Interviewer: The target is a PIN domain-containing protein from unclassified Candidatus Bathyarchaeota: MAGRAEAVIDASVVVKWFSEEEGTQSALKLRGEHIDGVMTLMAPDLLLYEVANALRYKPGFNEEKVGMAIGDLMDIQIDLIVPSRELVERSTALAYEYDITVYDSCYLALSEAMGVSLQTSDKRFYDNAKASGRLEHI

The starting binder is a nanobody, numbered sequentially along its chain: QVQLQESGGGLVQPGGSLRLSCAASGTIRPFNTIGWYRQAPGKERELVASILFRRVTIYAESVEGRFTISRDNVKNTLYLQMNSLKPEDTAMYYCRDINSDSWGQGTQVTVSS

Designer: All structures and binding outcomes here are computed predictions, not measurements.

Interviewer: The first candidate is R54L/V56T, in the binder's CDR2. R54 forms a salt bridge with target D75, and V56 rests against target F61, M68 and A69. What happens?

Designer: Predicted affinity rises, and both mutations are kept. L54 lies against target D72 and makes a backbone hydrogen bond with it, while binder R55 takes over the bridge to D75. T56 hydrogen-bonds to D72 and the backbone of target M68 and A69, and binder T33 and L52 gain bonds to target R31. The richer polar network probably helps, though this pair alone cannot apportion the credit.

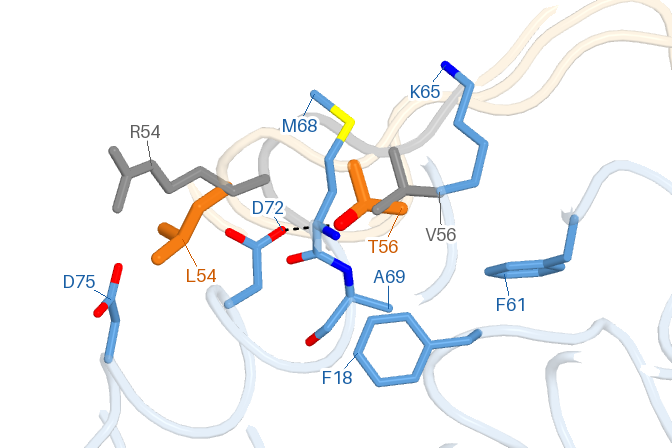
R54L/V56T is shown with old side chains in gray, new ones in orange, and target residues including M68, A69, D72 and D75 in blue. These views use one predicted model apiece and draw its polar contacts as dashes; only those that persist from model to model count as bonds in the text.

Interviewer: How about T33I/T57V? In CDR1, T33 hydrogen-bonds to target R31, and in CDR2, T57 bonds to target K65 through both backbone and side chain.

Designer: It underperforms the best design so far in silico and is dropped. I33 touches target L28 instead of bonding to R31, and V57 retains only the backbone bond. Each mutation removes a hydroxyl that had a partner, so either could be responsible.

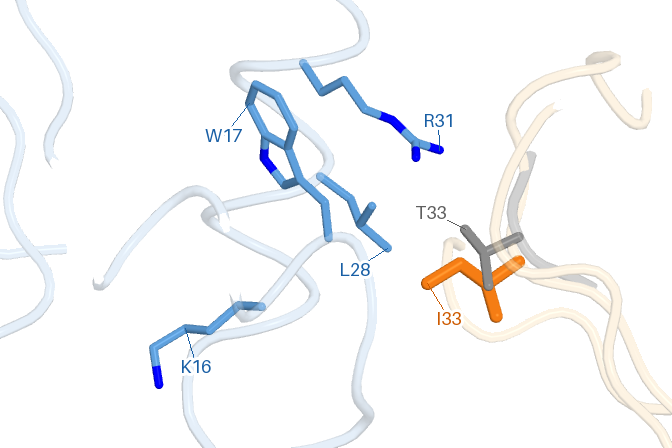
T33I is shown with target K16, W17, L28 and R31.

Interviewer: Next is L54G/I98V. L54 sits against target D72, and I98, in CDR3, has a backbone hydrogen bond with target Q25.

Designer: Predicted affinity falls sharply, so neither is kept. The binder cannot be placed reliably on the target, leaving no contacts to interpret. Glycine may make CDR2 too flexible, but its effect cannot be separated from the valine's.

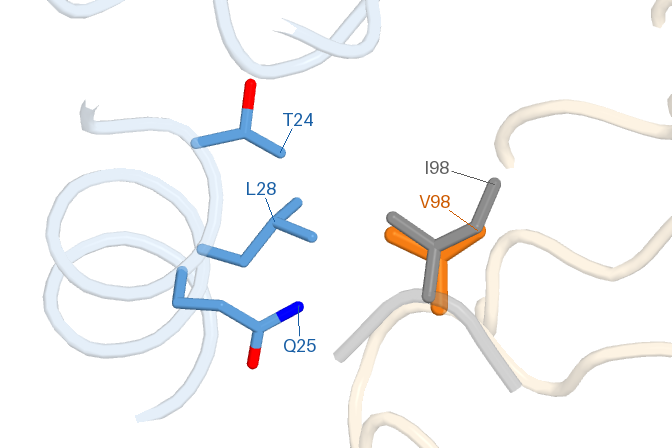
I98V appears beside target T24, Q25 and L28.

Interviewer: And L54D alone, replacing that same leucine beside target D72?

Designer: That is predicted to impair binding severely, and leucine stays. Again no dependable bound arrangement emerges. A plausible cause is repulsion, since aspartate would bring a negative charge close to the target's acidic D72 and D75.

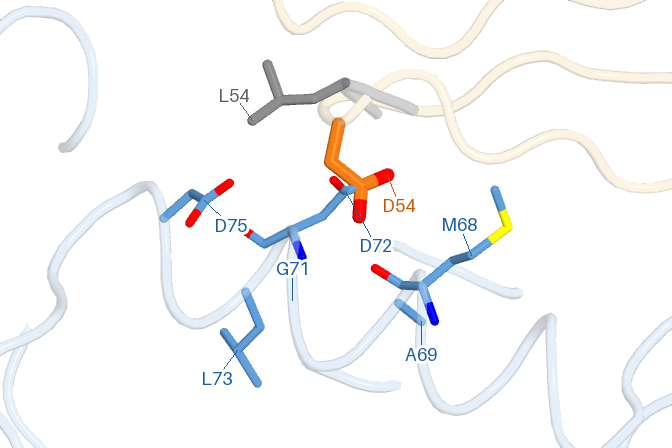
L54D is laid onto the earlier design's pose, near target G71, D72 and D75.

Interviewer: What does F31T do in CDR1? The phenylalanine contacts target I35 and has a backbone hydrogen bond with target R31.

Designer: The modelled interface improves, and F31T is carried forward. Threonine preserves both interactions, so the contacts don't explain the gain. They do suggest that a small side chain is enough beside I35.

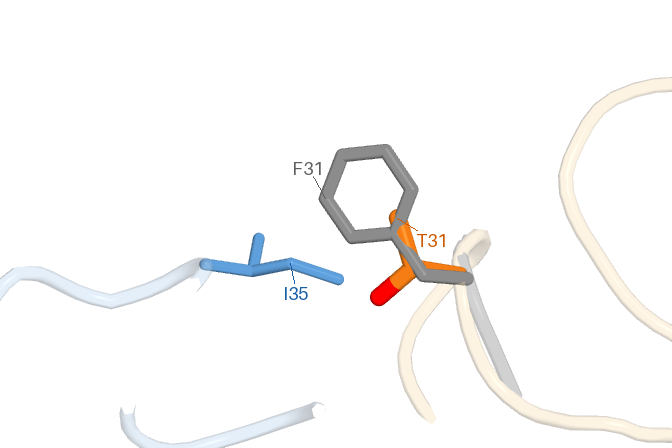
F31T is drawn next to target I35.

Interviewer: Then comes F53Q. This CDR2 phenylalanine nestles among target F18, R31, I35, D72 and I76.

Designer: It underperforms by a wide margin in silico and is discarded. Glutamine adds hydrogen bonds to target R31 and the backbone of D72, but loses touch with I35 and I76. This partly hydrophobic pocket seems to prefer a nonpolar occupant, and the new bonds probably don't repay the cost of taking an amide out of water.

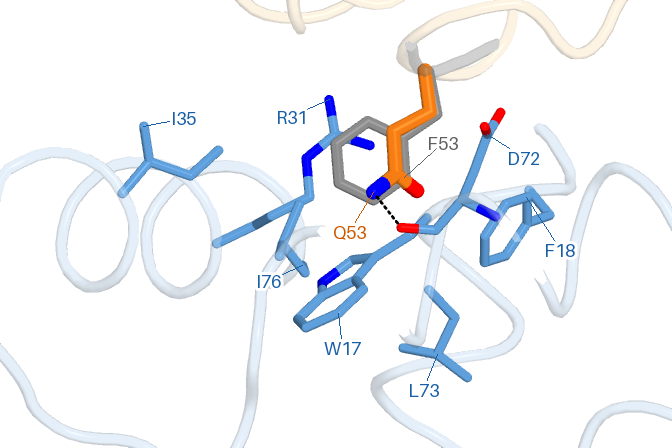
F53Q is shown among target F18, R31, I35, D72 and I76.

Interviewer: What about D101E in CDR3, where the aspartate only grazes target Q25?

Designer: Predicted affinity falls steeply, so D101 remains. Glutamate carries the same charge on a longer side chain and makes fuller contact with Q25, while binder I58 picks up target G60. Nothing in those contacts accounts for the loss.

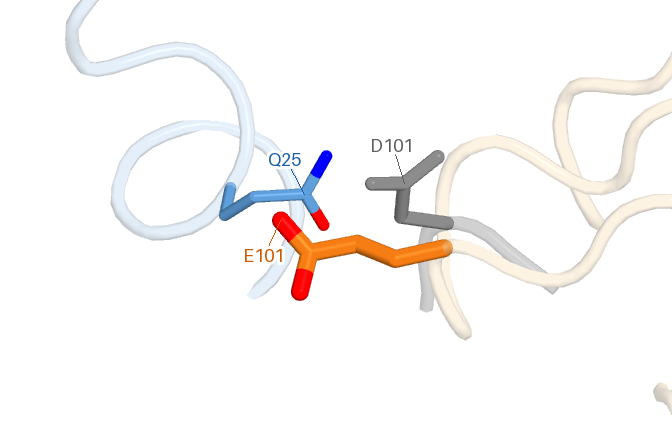
D101E is pictured with target Q25.

Interviewer: Now L52Y/T57D, in CDR2. L52 touches target F18 and F61 and has a backbone bond with target R31, while T57 hydrogen-bonds to target K65.

Designer: The modelled interface deteriorates badly, and the pair is rejected. D57 gains a salt bridge with K65, but Y52 lies against target F18 and S19, giving up F61 and the bond to R31. Tyrosine may be too bulky for leucine's place between the aromatic rings, although the aspartate could also contribute.

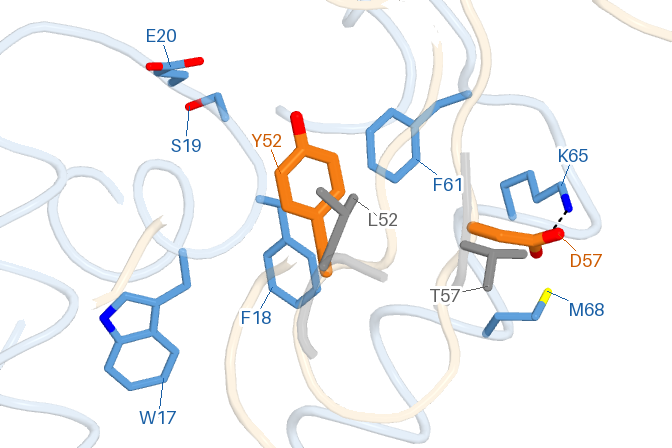
L52Y/T57D is shown with target residues including F18, S19, F61 and K65.

Interviewer: How does R96L fare? That CDR3 arginine forms a salt bridge with target E20.

Designer: It is predicted to impair binding greatly, so arginine stays. Leucine hardly reaches E20, and binder N99 loses its contact with target L28. The missing charge pair is the likely cause, as a hydrocarbon side chain offers a carboxylate little.

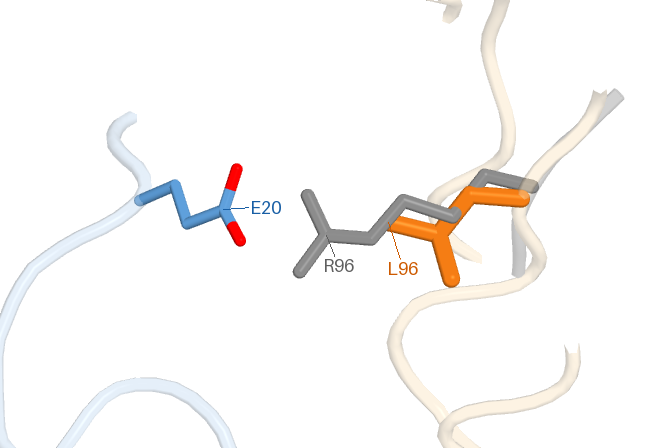
R96L is drawn beside target E20.

Interviewer: T56V restores the starting residue. The threonine hydrogen-bonds to target D72 and the backbone of target M68 and A69. What is the result?

Designer: Predicted affinity falls, and T56 is retained. Valine settles against target F61, M68 and A69 but makes none of those bonds, even the backbone one with D72. In this setting, nonpolar contact apparently cannot make up for losing them all.

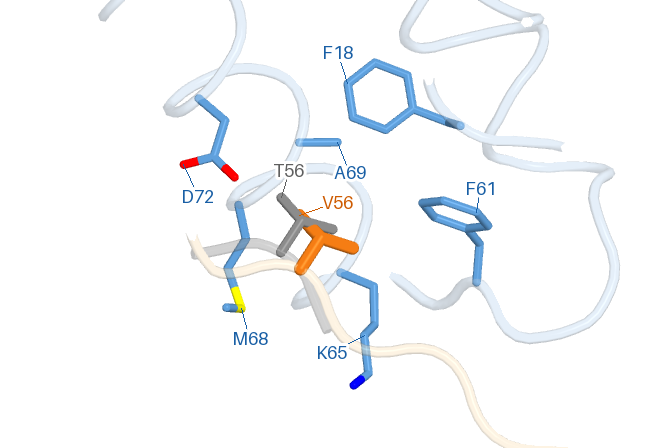
T56V appears with target F61, M68, A69 and D72.

Interviewer: Next is F53L, replacing the ring surrounded by target F18, R31, I35, D72 and I76.

Designer: This candidate outperforms the best design so far in silico and takes its place. Leucine keeps all those neighbours except I35, and binder I98 gains contact with target L28. Unlike glutamine, leucine is nonpolar and still reaches I76, which suggests that the pocket needs hydrophobic character but no aromatic ring.

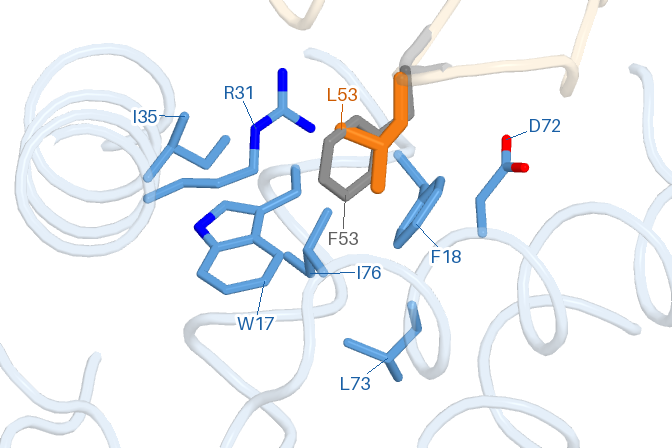
F53L is shown among target F18, R31, I35, D72 and I76.

Interviewer: With L53 in place, what about T56V/S100T? T56 still bonds to target M68, A69 and D72, and S100, in CDR3, has no consistent target contact.

Designer: Predicted affinity is essentially unchanged, and neither mutation is adopted. T100 just brushes target Q25. V56 contacts target F18, K65, M68 and A69, and this time keeps the backbone bond with D72. That may soften the loss of the hydroxyl, though S100T could also be compensating.

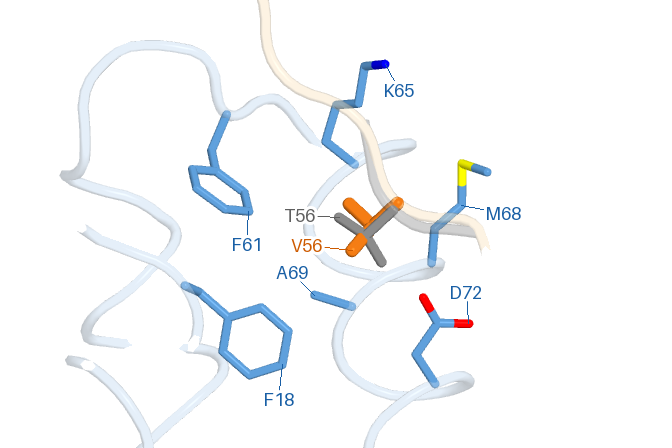
T56V is pictured with target F18, K65, M68, A69 and D72.

Interviewer: And R55H/I98S? R55 forms salt bridges with target D72 and D75, while I98 touches target L28 and has its backbone bond with Q25.

Designer: They come out about level in silico, so the best design so far stands. H55 gives up the salt bridges but lies against D72 and hydrogen-bonds to it. S98 keeps the backbone bond and loses L28, and framework Y37 on the binder loses its bond to target E20. The surviving backbone bonds may explain the tolerance, or the mutations may offset each other.

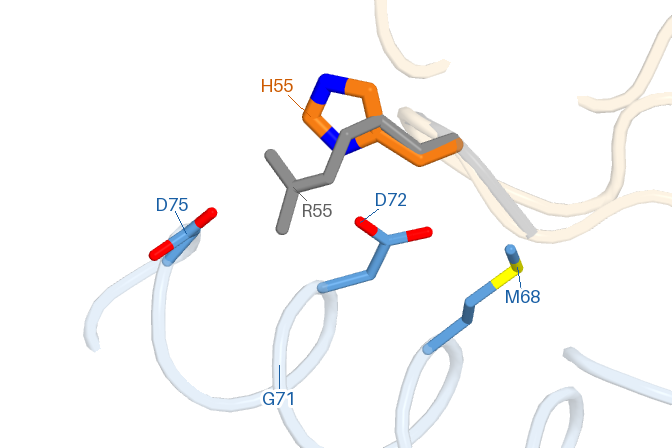
R55H is drawn with target M68, G71, D72 and D75.

Interviewer: Now L52F/I58V, in CDR2. Both old residues touch target F61, and L52 also contacts target F18 and bonds to target R31.

Designer: Predicted affinity falls a long way, and both are discarded. V58 touches target G60 and F61, while F52 behaves like the earlier tyrosine, meeting target F18 and S19 and losing F61 and R31. The repeated pattern points to a poor fit for rings at position 52, though neither ring appears as a lone mutation.

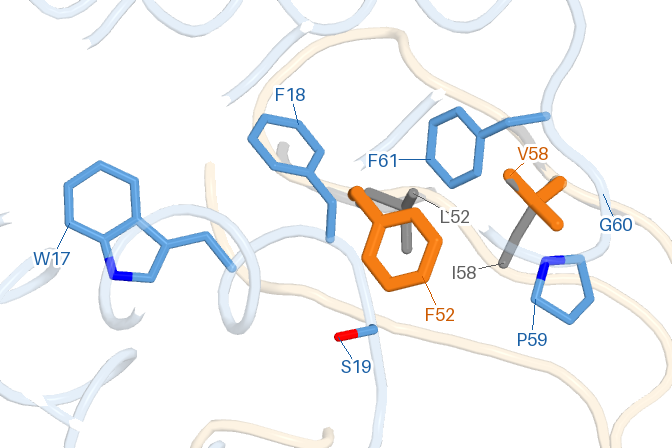
L52F/I58V is shown with target F18, S19, G60 and F61.

Interviewer: What happens with R29G/L54I? In CDR1, R29 touches target G32 and forms a salt bridge with target D36. L54 rests on target D72, with a backbone bond to it.

Designer: The modelled interface scores about the same, and the pair is not taken up. I54 reproduces leucine's interactions, while G29 has no lasting target contact. The bridge to D36 therefore looks dispensable, at least alongside L54I, and position 54 seems to accept either branched hydrophobic residue.

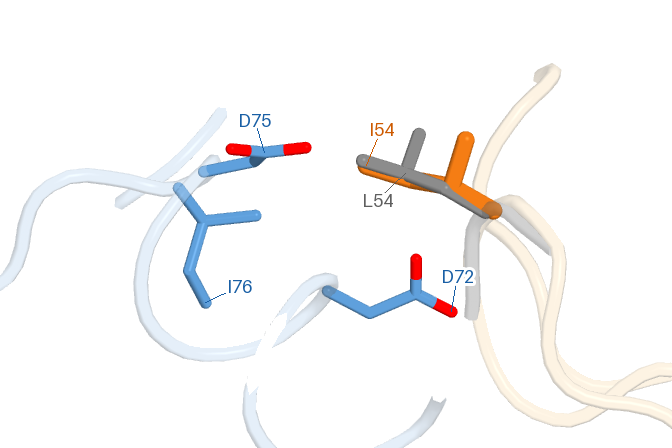
L54I appears beside target D72, D75 and I76.

Interviewer: What about T56V alone in the design carrying L53, again replacing the threonine bonded to target M68, A69 and D72?

Designer: Predicted affinity holds steady, and T56 stays. Valine again contacts target F18, K65, M68 and A69 and keeps the backbone bond with D72, so the tolerance doesn't require S100T. The same mutation is unfavorable with binder F53 and neutral with L53, perhaps because the smaller leucine lets the loop settle differently.

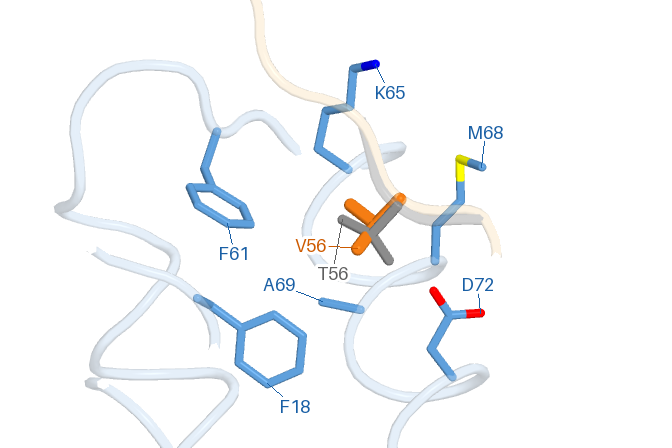
T56V is drawn among target F18, K65, M68, A69 and D72.

Interviewer: And I58T, where the binder's isoleucine leans on target F61?

Designer: The modelled interface deteriorates markedly, so isoleucine is retained. Threonine makes no stable contact with the target, and binder L52 loses F61 as well. I58 and L52 probably cover that ring together, a job that a smaller, more polar residue does poorly.

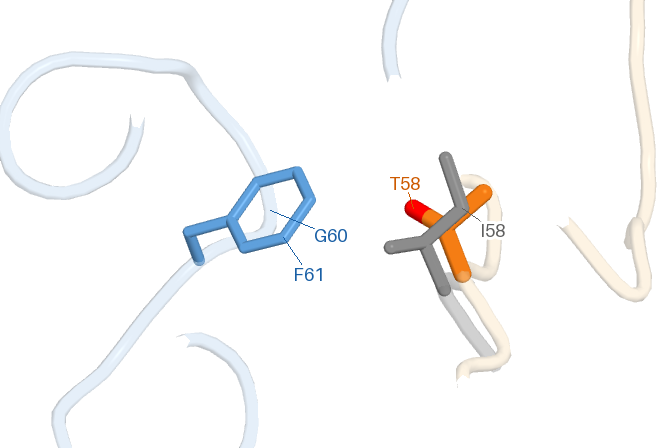
I58T is shown with target G60 and F61.

Interviewer: Which design is best overall?

Designer: The one carrying F31T/F53L/R54L/V56T. It far outperforms the starting nanobody in silico, and its interface is predicted with confidence. Its sequence is: QVQLQESGGGLVQPGGSLRLSCAASGTIRPTNTIGWYRQAPGKERELVASILLLRTTIYAESVEGRFTISRDNVKNTLYLQMNSLKPEDTAMYYCRDINSDSWGQGTQVTVSS

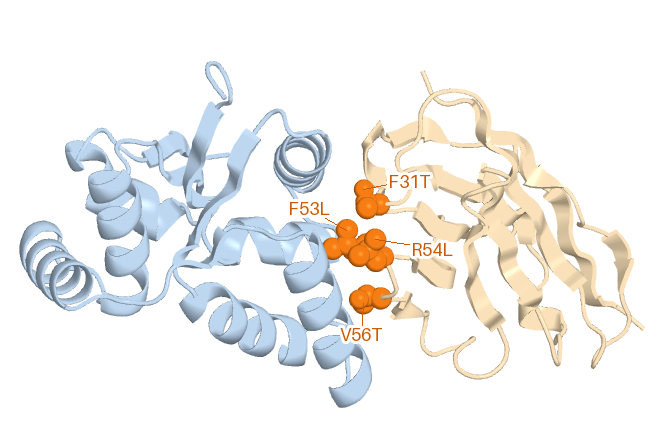
The whole final complex is shown with the target in pale blue, the binder in pale orange, and side chains that differ from the start as orange spheres.

Interviewer: What does this target want from a binder?

Designer: The predictions favor a hydrophobic CDR2 core built from aliphatic side chains: L52 against target F18 and F61, L53 reaching target F18 and I76, and I58 on F61. Position 54 suits leucine or isoleucine beside target D72.

Around that core, they favor polar partners: binder R96 for target E20, and probably the hydroxyls of T33 and T57 for target R31 and K65. Threonine is preferred to phenylalanine at binder position 31. It also suits position 56, where valine matches it only once L53 is present. The salt bridges of binder R29 and R55 appear more negotiable.

The predictions argue against aspartate at binder position 54, polar replacements at 53 or 58, removing the charge at 96, and lengthening D101 to glutamate. Aromatic rings at 52 and glycine at 54 also look unfavorable, though that evidence comes only from paired mutations.